Designing a minibinder against ArgJ

The target is the arginine biosynthesis bifunctional protein ArgJ from Alphaproteobacteria, possibly a single domain of it: MLNLAKQIVCDGEGAQKLIQVNVTGANSKKSAHKIGLAIANSPLVKTAIAGGDANWGRVVMAVGKSGEKANPDKISVCFGKTTIAEKGAVVEGYDEAPVTEHLQGREIHITVDVGLGNGKSTVWTCDLTHGYIEINADYRS

The starting design is a minibinder of 93 residues: EKFSERHALKLKLFLEEKLGVKVKARAFPVRVLYEDELYELAIFVFEGEYRGKEFVIEVDEYHNVHVYVSSEEIKKELERLVKEFLEREGLPQ

Predicted starting complex, target first:
Amino acid sequence: MLNLAKQIVCDGEGAQKLIQVNVTGANSKKSAHKIGLAIANSPLVKTAIAGGDANWGRVVMAVGKSGEKANPDKISVCFGKTTIAEKGAVVEGYDEAPVTEHLQGREIHITVDVGLGNGKSTVWTCDLTHGYIEINADYRS
Amino acid sequence: EKFSERHALKLKLFLEEKLGVKVKARAFPVRVLYEDELYELAIFVFEGEYRGKEFVIEVDEYHNVHVYVSSEEIKKELERLVKEFLEREGLPQ
């Protein structure tokens, strides 16, 4: 069931990678879910992922977009198995190589710990960088 | 009524007129899987540079608006303009 559902979410033109968004440490499951949706729905996060860019700043911006209670100084962000940022800053001794390798794969894991409670949620989405539509004005002068 | 590609074109032109700058607009169809249910959402992204600051505006098909720019004054101005546009179009917000 889960594997078929993952295929359905990526079944579309332009989809390159499956993205699993794990949210932990929210005030509730509902709050974790809203945060997860905000990250999964972020075009800024998706375009960074498609470009192989572990842009944790865009992930934090998406948490803010959710409208849920969050303190940037308590948030940690992981790509794959590597924590990139915690307590509002890049971790000391951050090694980019495992993250770069992870982002070359077809399954991307983003984990966000909100640092407030015990609420958890997982959502899946895919990168759709080439699946966007440009909105062009057709002006006649 | 959902925010559509036609609304996105109108908003792009409205912002260009009010701000005097070029605005790039794109529509992103997004799919999210949660608890074996598939959710689909269209998100429209408007990008430009105004008074030396790059901005991004996101509007989804349910009229949720998010503005990203490093100036709080510009952020409030952009939020006001988008709200004005939605009101003129008879859309929620």

The binder's first strand runs across the site, making backbone hydrogen bonds with the target's Trp124, Ile133 and Ile135. Around it lie target helices that present Val9, Asn41, Pro43 and Lys65. All structures and effects described here are computed, not measured, and come from comparing predicted interfaces. Each variant mutates the baseline, meaning the best binder so far, and is judged against it.

What happens with His66→Tyr, on the binder's fourth strand, where histidine rests against the target's Lys65? The mutation is predicted to be neutral, and the baseline stays. Tyrosine meets the same lysine, so either ring seems able to lie along its side chain.

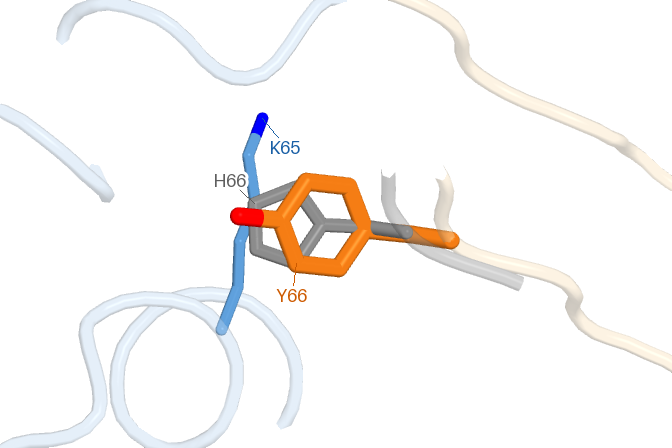
His66→Tyr beside the target's Lys65, with the old side chain gray, the new one orange and target residues blue. Dashes in these pictures mark polar contacts in a single prediction; a bond that most other predictions lack is treated as absent in the text.

The binder's Glu58, on the third strand, forms a salt bridge with that same Lys65. How does Glu58→Asp fare? It is predicted to be deleterious and is dropped. The variant cannot be placed on the target with confidence, so its contacts are unknown. Aspartate keeps the charge but is one carbon shorter, and may fall short of the lysine.

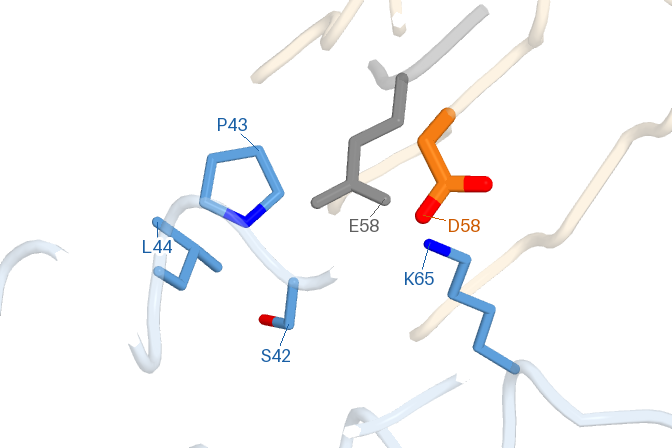
Glu58→Asp near the target's Pro43, Leu44 and Lys65.

What does Leu38→Ile do on the second strand, where leucine lies against the target's Val9? The prediction is beneficial, and this variant becomes the baseline. Isoleucine contacts the target's Ile8 instead. Its branch close to the backbone suits a strand and may fit this hydrophobic patch better, though the exchange of partners alone does not explain the gain.

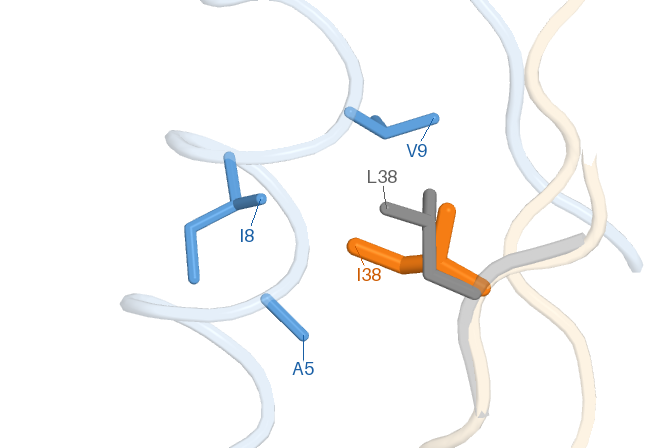
Leu38→Ile with the target's Ala5, Ile8 and Val9.

What if Ile38→Arg and Glu58→Trp are made together, replacing the residues that contact the target's Ile8 and Lys65? The pair is predicted to be strongly deleterious and is discarded. No reliable binding arrangement emerges. A charge beside a hydrophobic patch and the removal of a salt bridge are both plausible causes, and this variant cannot separate them.

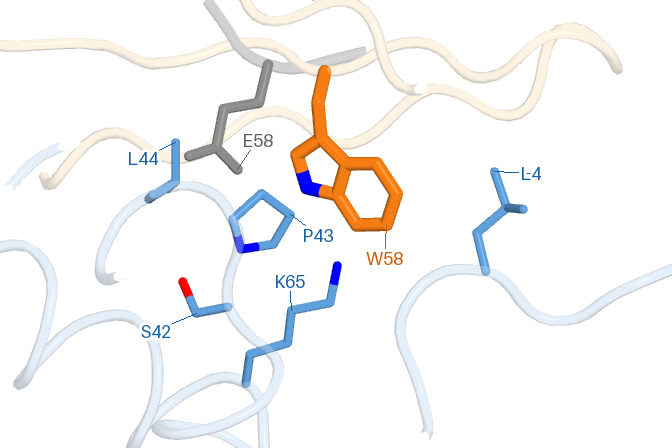
Glu58→Trp near the target's Pro43, Leu44 and Lys65.

The binder's Ala25, on the first strand, touches the target's Ile135 and shares a backbone hydrogen bond with it. What is the effect of Ala25→Met? It is predicted to be deleterious, leaving the baseline unchanged. The binder's placement becomes uncertain. Where two backbones approach this closely, there may be little room for a long side chain.

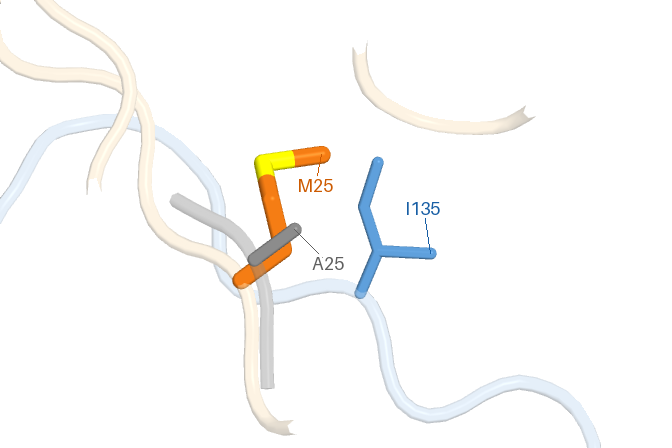
Ala25→Met beside the target's Ile135.

How does His66→Tyr behave now that the baseline carries Ile38, with histidine still against the target's Lys65? Once more the predicted effect is neutral, and histidine stays. Tyrosine keeps the lysine contact, and its larger ring appears to add nothing.

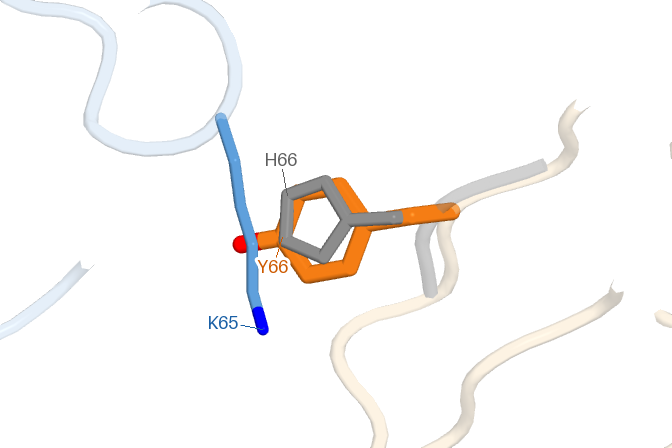
His66→Tyr next to the target's Lys65.

What about Ala25→Asp, at the alanine that pairs with the target's Ile135? This mutation is predicted to be deleterious and is not kept. Aspartate loses both the backbone bond and the packing, and only grazes the target's Tyr139. The binder's Ala8 and Leu9 also lose Ile135, and Leu9 loses the target's Asn136. Taken with the methionine result, this suggests that the position needs a small side chain, with charge perhaps a further burden.

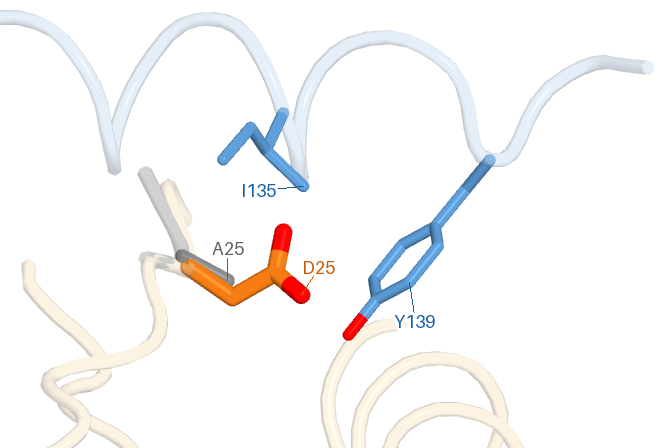
Ala25→Asp with the target's Ile135 and Tyr139.

The binder's Arg26, on the first strand, lies against the target's Tyr132 and Glu134, while Ile43, on the second, touches the target's Asn41 and Pro43. What follows from Arg26→Phe with Ile43→Val? Together they are predicted to be deleterious, so neither is retained. Phenylalanine keeps arginine's partners, but valine reaches only Pro43. The target's Ile135 gains the binder's Phe44 while losing its Ala8 and Ala25 packing. The cost could come from that rearrangement, from the shorter valine, or from removing a positive charge near Glu134.

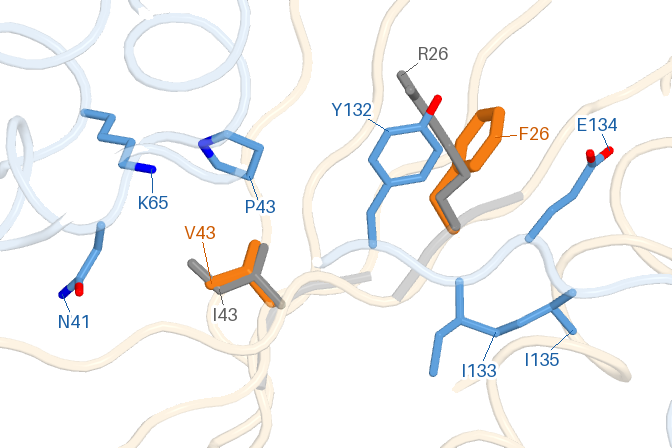
Arg26→Phe and Ile43→Val with the target's Asn41, Pro43, Tyr132, Glu134 and Ile135.

On the binder's first helix, Leu9 contacts the target's Ile135, Asn136 and Tyr139. On its first strand, Arg31 touches the target's Val9, hydrogen bonds to the backbone of Ile8, and uses its own backbone to bond with Thr125. How do Leu9→Gln and Arg31→His fare together? A strongly deleterious effect is predicted, and the baseline stands. The complex cannot be modelled with confidence. Glutamine brings polarity to a hydrophobic contact and histidine lacks arginine's reach, so either or both could be responsible.

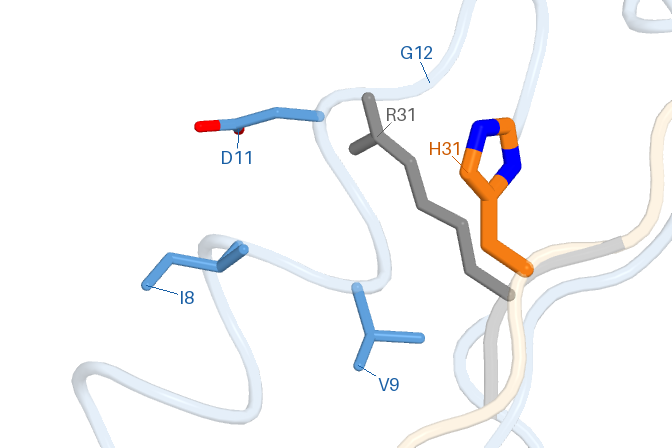
Arg31→His near the target's Ile8, Val9 and Asp11.

What comes of Leu33→Met with Asp36→Val? The first-strand leucine nestles among the target's Ala5, Lys6, Val9 and Trp124 and pairs with the tryptophan's backbone, while the loop aspartate just brushes the target's Leu2. The combination is predicted to be neutral and is not carried forward. Methionine keeps leucine's contacts and adds Leu2, and valine meets the target's Met1, Leu2 and Ala5. Extra contact need not mean improvement, perhaps because the end of the target chain is mobile.

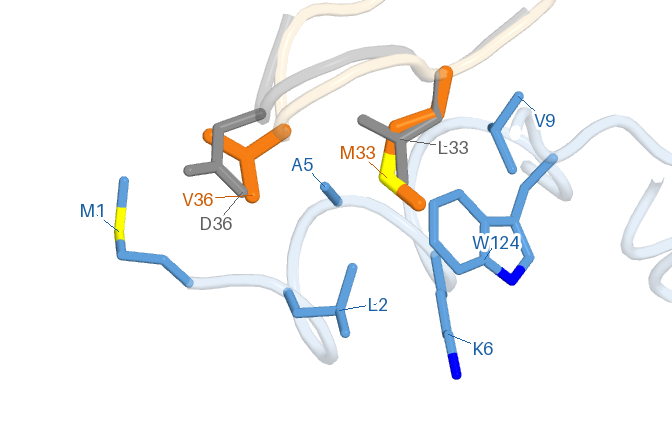
Leu33→Met and Asp36→Val with the target's Met1, Leu2, Ala5, Lys6, Val9 and Trp124.

What does Lys24→His do on the first strand, where lysine makes only glancing contact with the target's Glu134? The prediction is neutral, and lysine remains. Histidine finds no consistent partner, which suggests that the original contact contributes little despite its opposite charges.

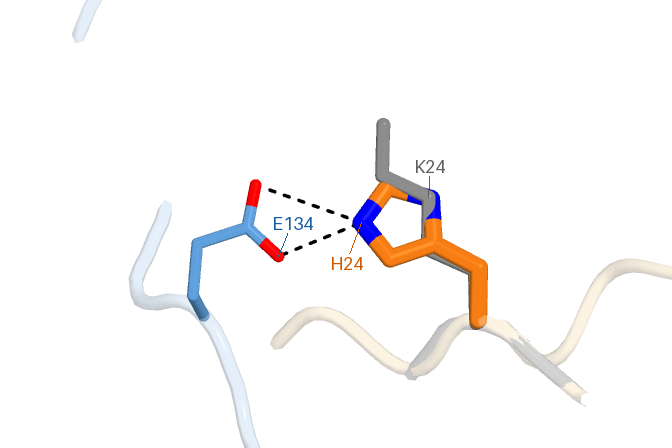
Lys24→His near the target's Glu134.

The binder's Val45, on the second strand, sits against the target's Pro43. What happens with Val45→Ile? It is predicted to be deleterious and is set aside. Isoleucine still touches the proline, but the binder's Phe28 loses the target's Thr47. The extra carbon may crowd this part of the interface.

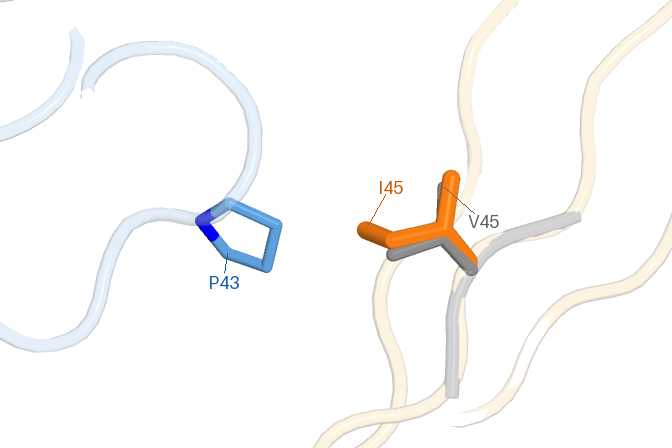
Val45→Ile against the target's Pro43.

And what of Val45→Asn, a polar replacement for the valine on the target's Pro43? Here the predicted effect is neutral, and valine is kept. Asparagine holds the proline contact, while the binder's Phe28 loses the target's Thr47 and its Leu33 loses the target's Val9. Because the Thr47 contact disappears in both variants, its loss cannot by itself explain the isoleucine result. Shape may matter more here than hydrophobicity.

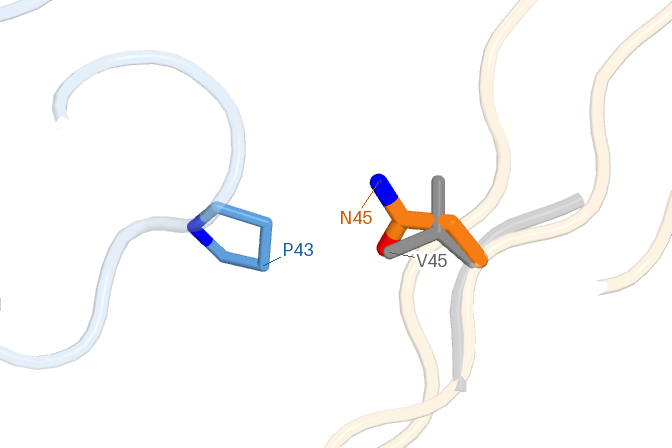
Val45→Asn against the target's Pro43.

The binder's Phe28, on the first strand, is surrounded by the target's Pro43, Thr47, Leu128 and Tyr132, and Ile38 rests on the target's Ile8. What do Phe28→His and Ile38→Val do together? They are predicted to be strongly deleterious, and both are dropped. The modelled placement is too uncertain to yield contacts. Each mutation reduces hydrophobic surface, which may explain the loss, but their shares are unknown.

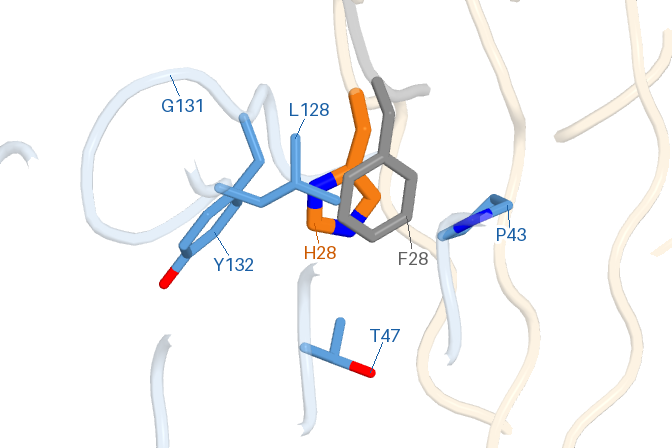
Phe28→His among the target's Pro43, Thr47, Leu128 and Tyr132.

How does Val30→Met fare in the middle of the first strand, where valine touches the target's Asn41 and Lys46? This mutation is predicted to be beneficial and joins the baseline. Methionine keeps both partners and extends to the target's Pro43 and Leu128, while the binder's Glu58 also gains Pro43. The long, flexible side chain probably fills space that valine leaves open.

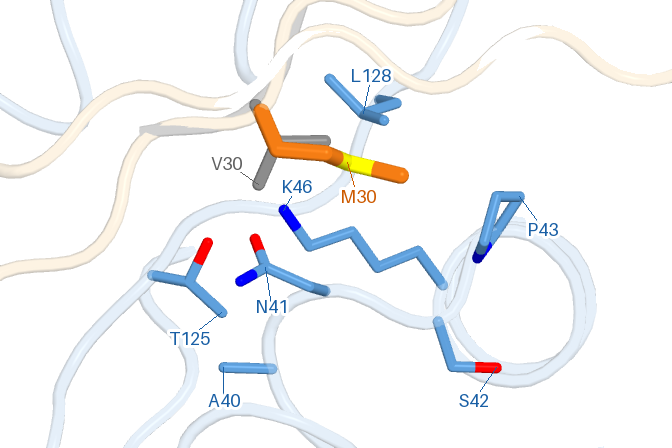
Val30→Met with the target's Asn41, Pro43, Lys46 and Leu128.

Next door, the binder's Pro29 only skims the target's Gly131 and Tyr132, while Tyr68, on the fourth strand, contacts the target's Leu44 and Met61. What is the result of Pro29→Phe with Tyr68→Phe? The pair is predicted to be beneficial, and both enter the baseline. Phe29 forms a backbone hydrogen bond with Gly131 and lies against the target's Ile133. Phe68 keeps Met61 and trades Leu44 for the target's Lys65. Proline lacks a backbone NH, so replacing it may allow fuller strand pairing, although neither mutation is tested alone.

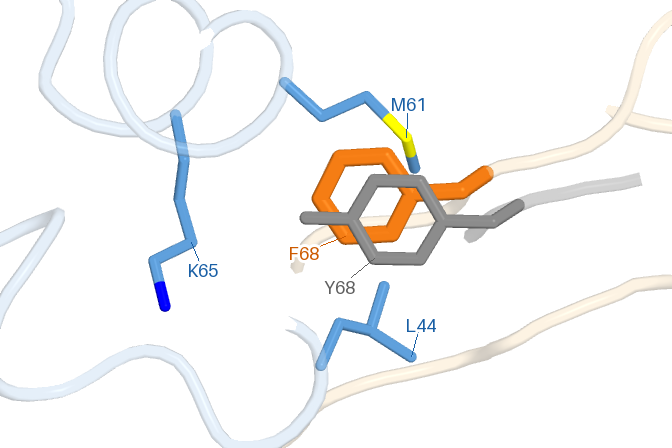
Tyr68→Phe with the target's Leu44, Met61 and Lys65.

What about the charge reversal Glu5→Arg on the first helix, where glutamate now lightly brushes the target's Ile133 and Ile135? A neutral effect is predicted, so glutamate stays. Arginine is just as loosely engaged, and the binder's Arg31 gains packing against the target's Ile8. With no close charged partner, the sign of the charge seems to matter little.

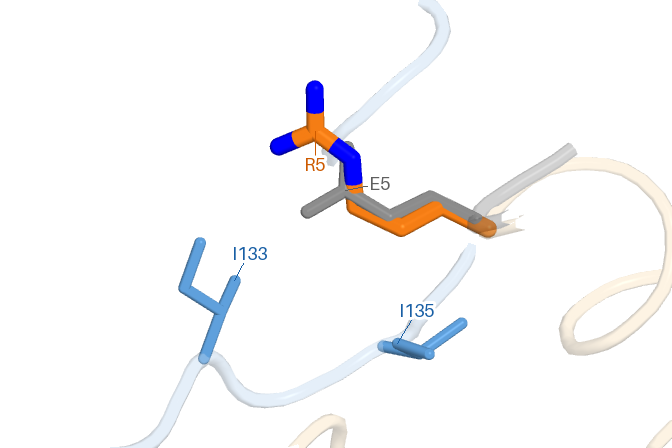
Glu5→Arg near the target's Ile133 and Ile135.

What does Lys76→Arg change on the binder's second helix, where lysine has no lasting contact with the target? It is predicted to be neutral and is not adopted. Arginine also stays clear of the target, so this exchange of like charges has little to act on.

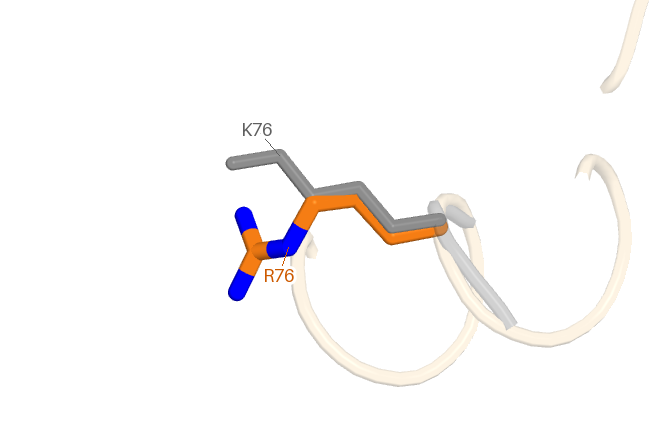
Lys76→Arg, with no target residue close enough to be drawn.

The best design carries Pro29→Phe, Val30→Met, Leu38→Ile and Tyr68→Phe. It is predicted to be far better than the start, and its interface is modelled with confidence.

Its sequence is: EKFSERHALKLKLFLEEKLGVKVKARAFFMRVLYEDEIYELAIFVFEGEYRGKEFVIEVDEYHNVHVFVSSEEIKKELERLVKEFLEREGLPQ

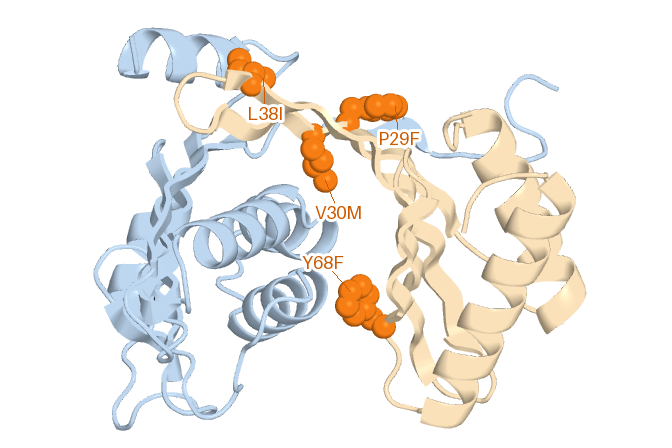
The whole final complex, with the target pale blue, the binder pale orange and the side chains that differ from the start as orange spheres.

For this target, the predictions favor a binder strand whose backbone bonds to the target's Ile135, Ile133, Gly131, Thr125 and Trp124. Along that strand, they favor small alanine at binder position 25 and methionine at 30, reaching toward the target's Pro43. Phenylalanine at 29 is favored together with phenylalanine at 68. Elsewhere, isoleucine at 38 suits the target's Ile8, and glutamate at 58 has the length and charge for the target's Lys65. The binder's Leu9, Arg26, Phe28, Arg31 and Ile43 are worth preserving, although the evidence for each comes only from paired mutations.

The predictions argue against a long or charged side chain at binder position 25, a shorter acid at 58 and isoleucine at 45, where valine or asparagine serves. They show little to gain from the mutations tried at 5, 24, 66 and 76, or from added hydrophobic contact with the start of the target chain.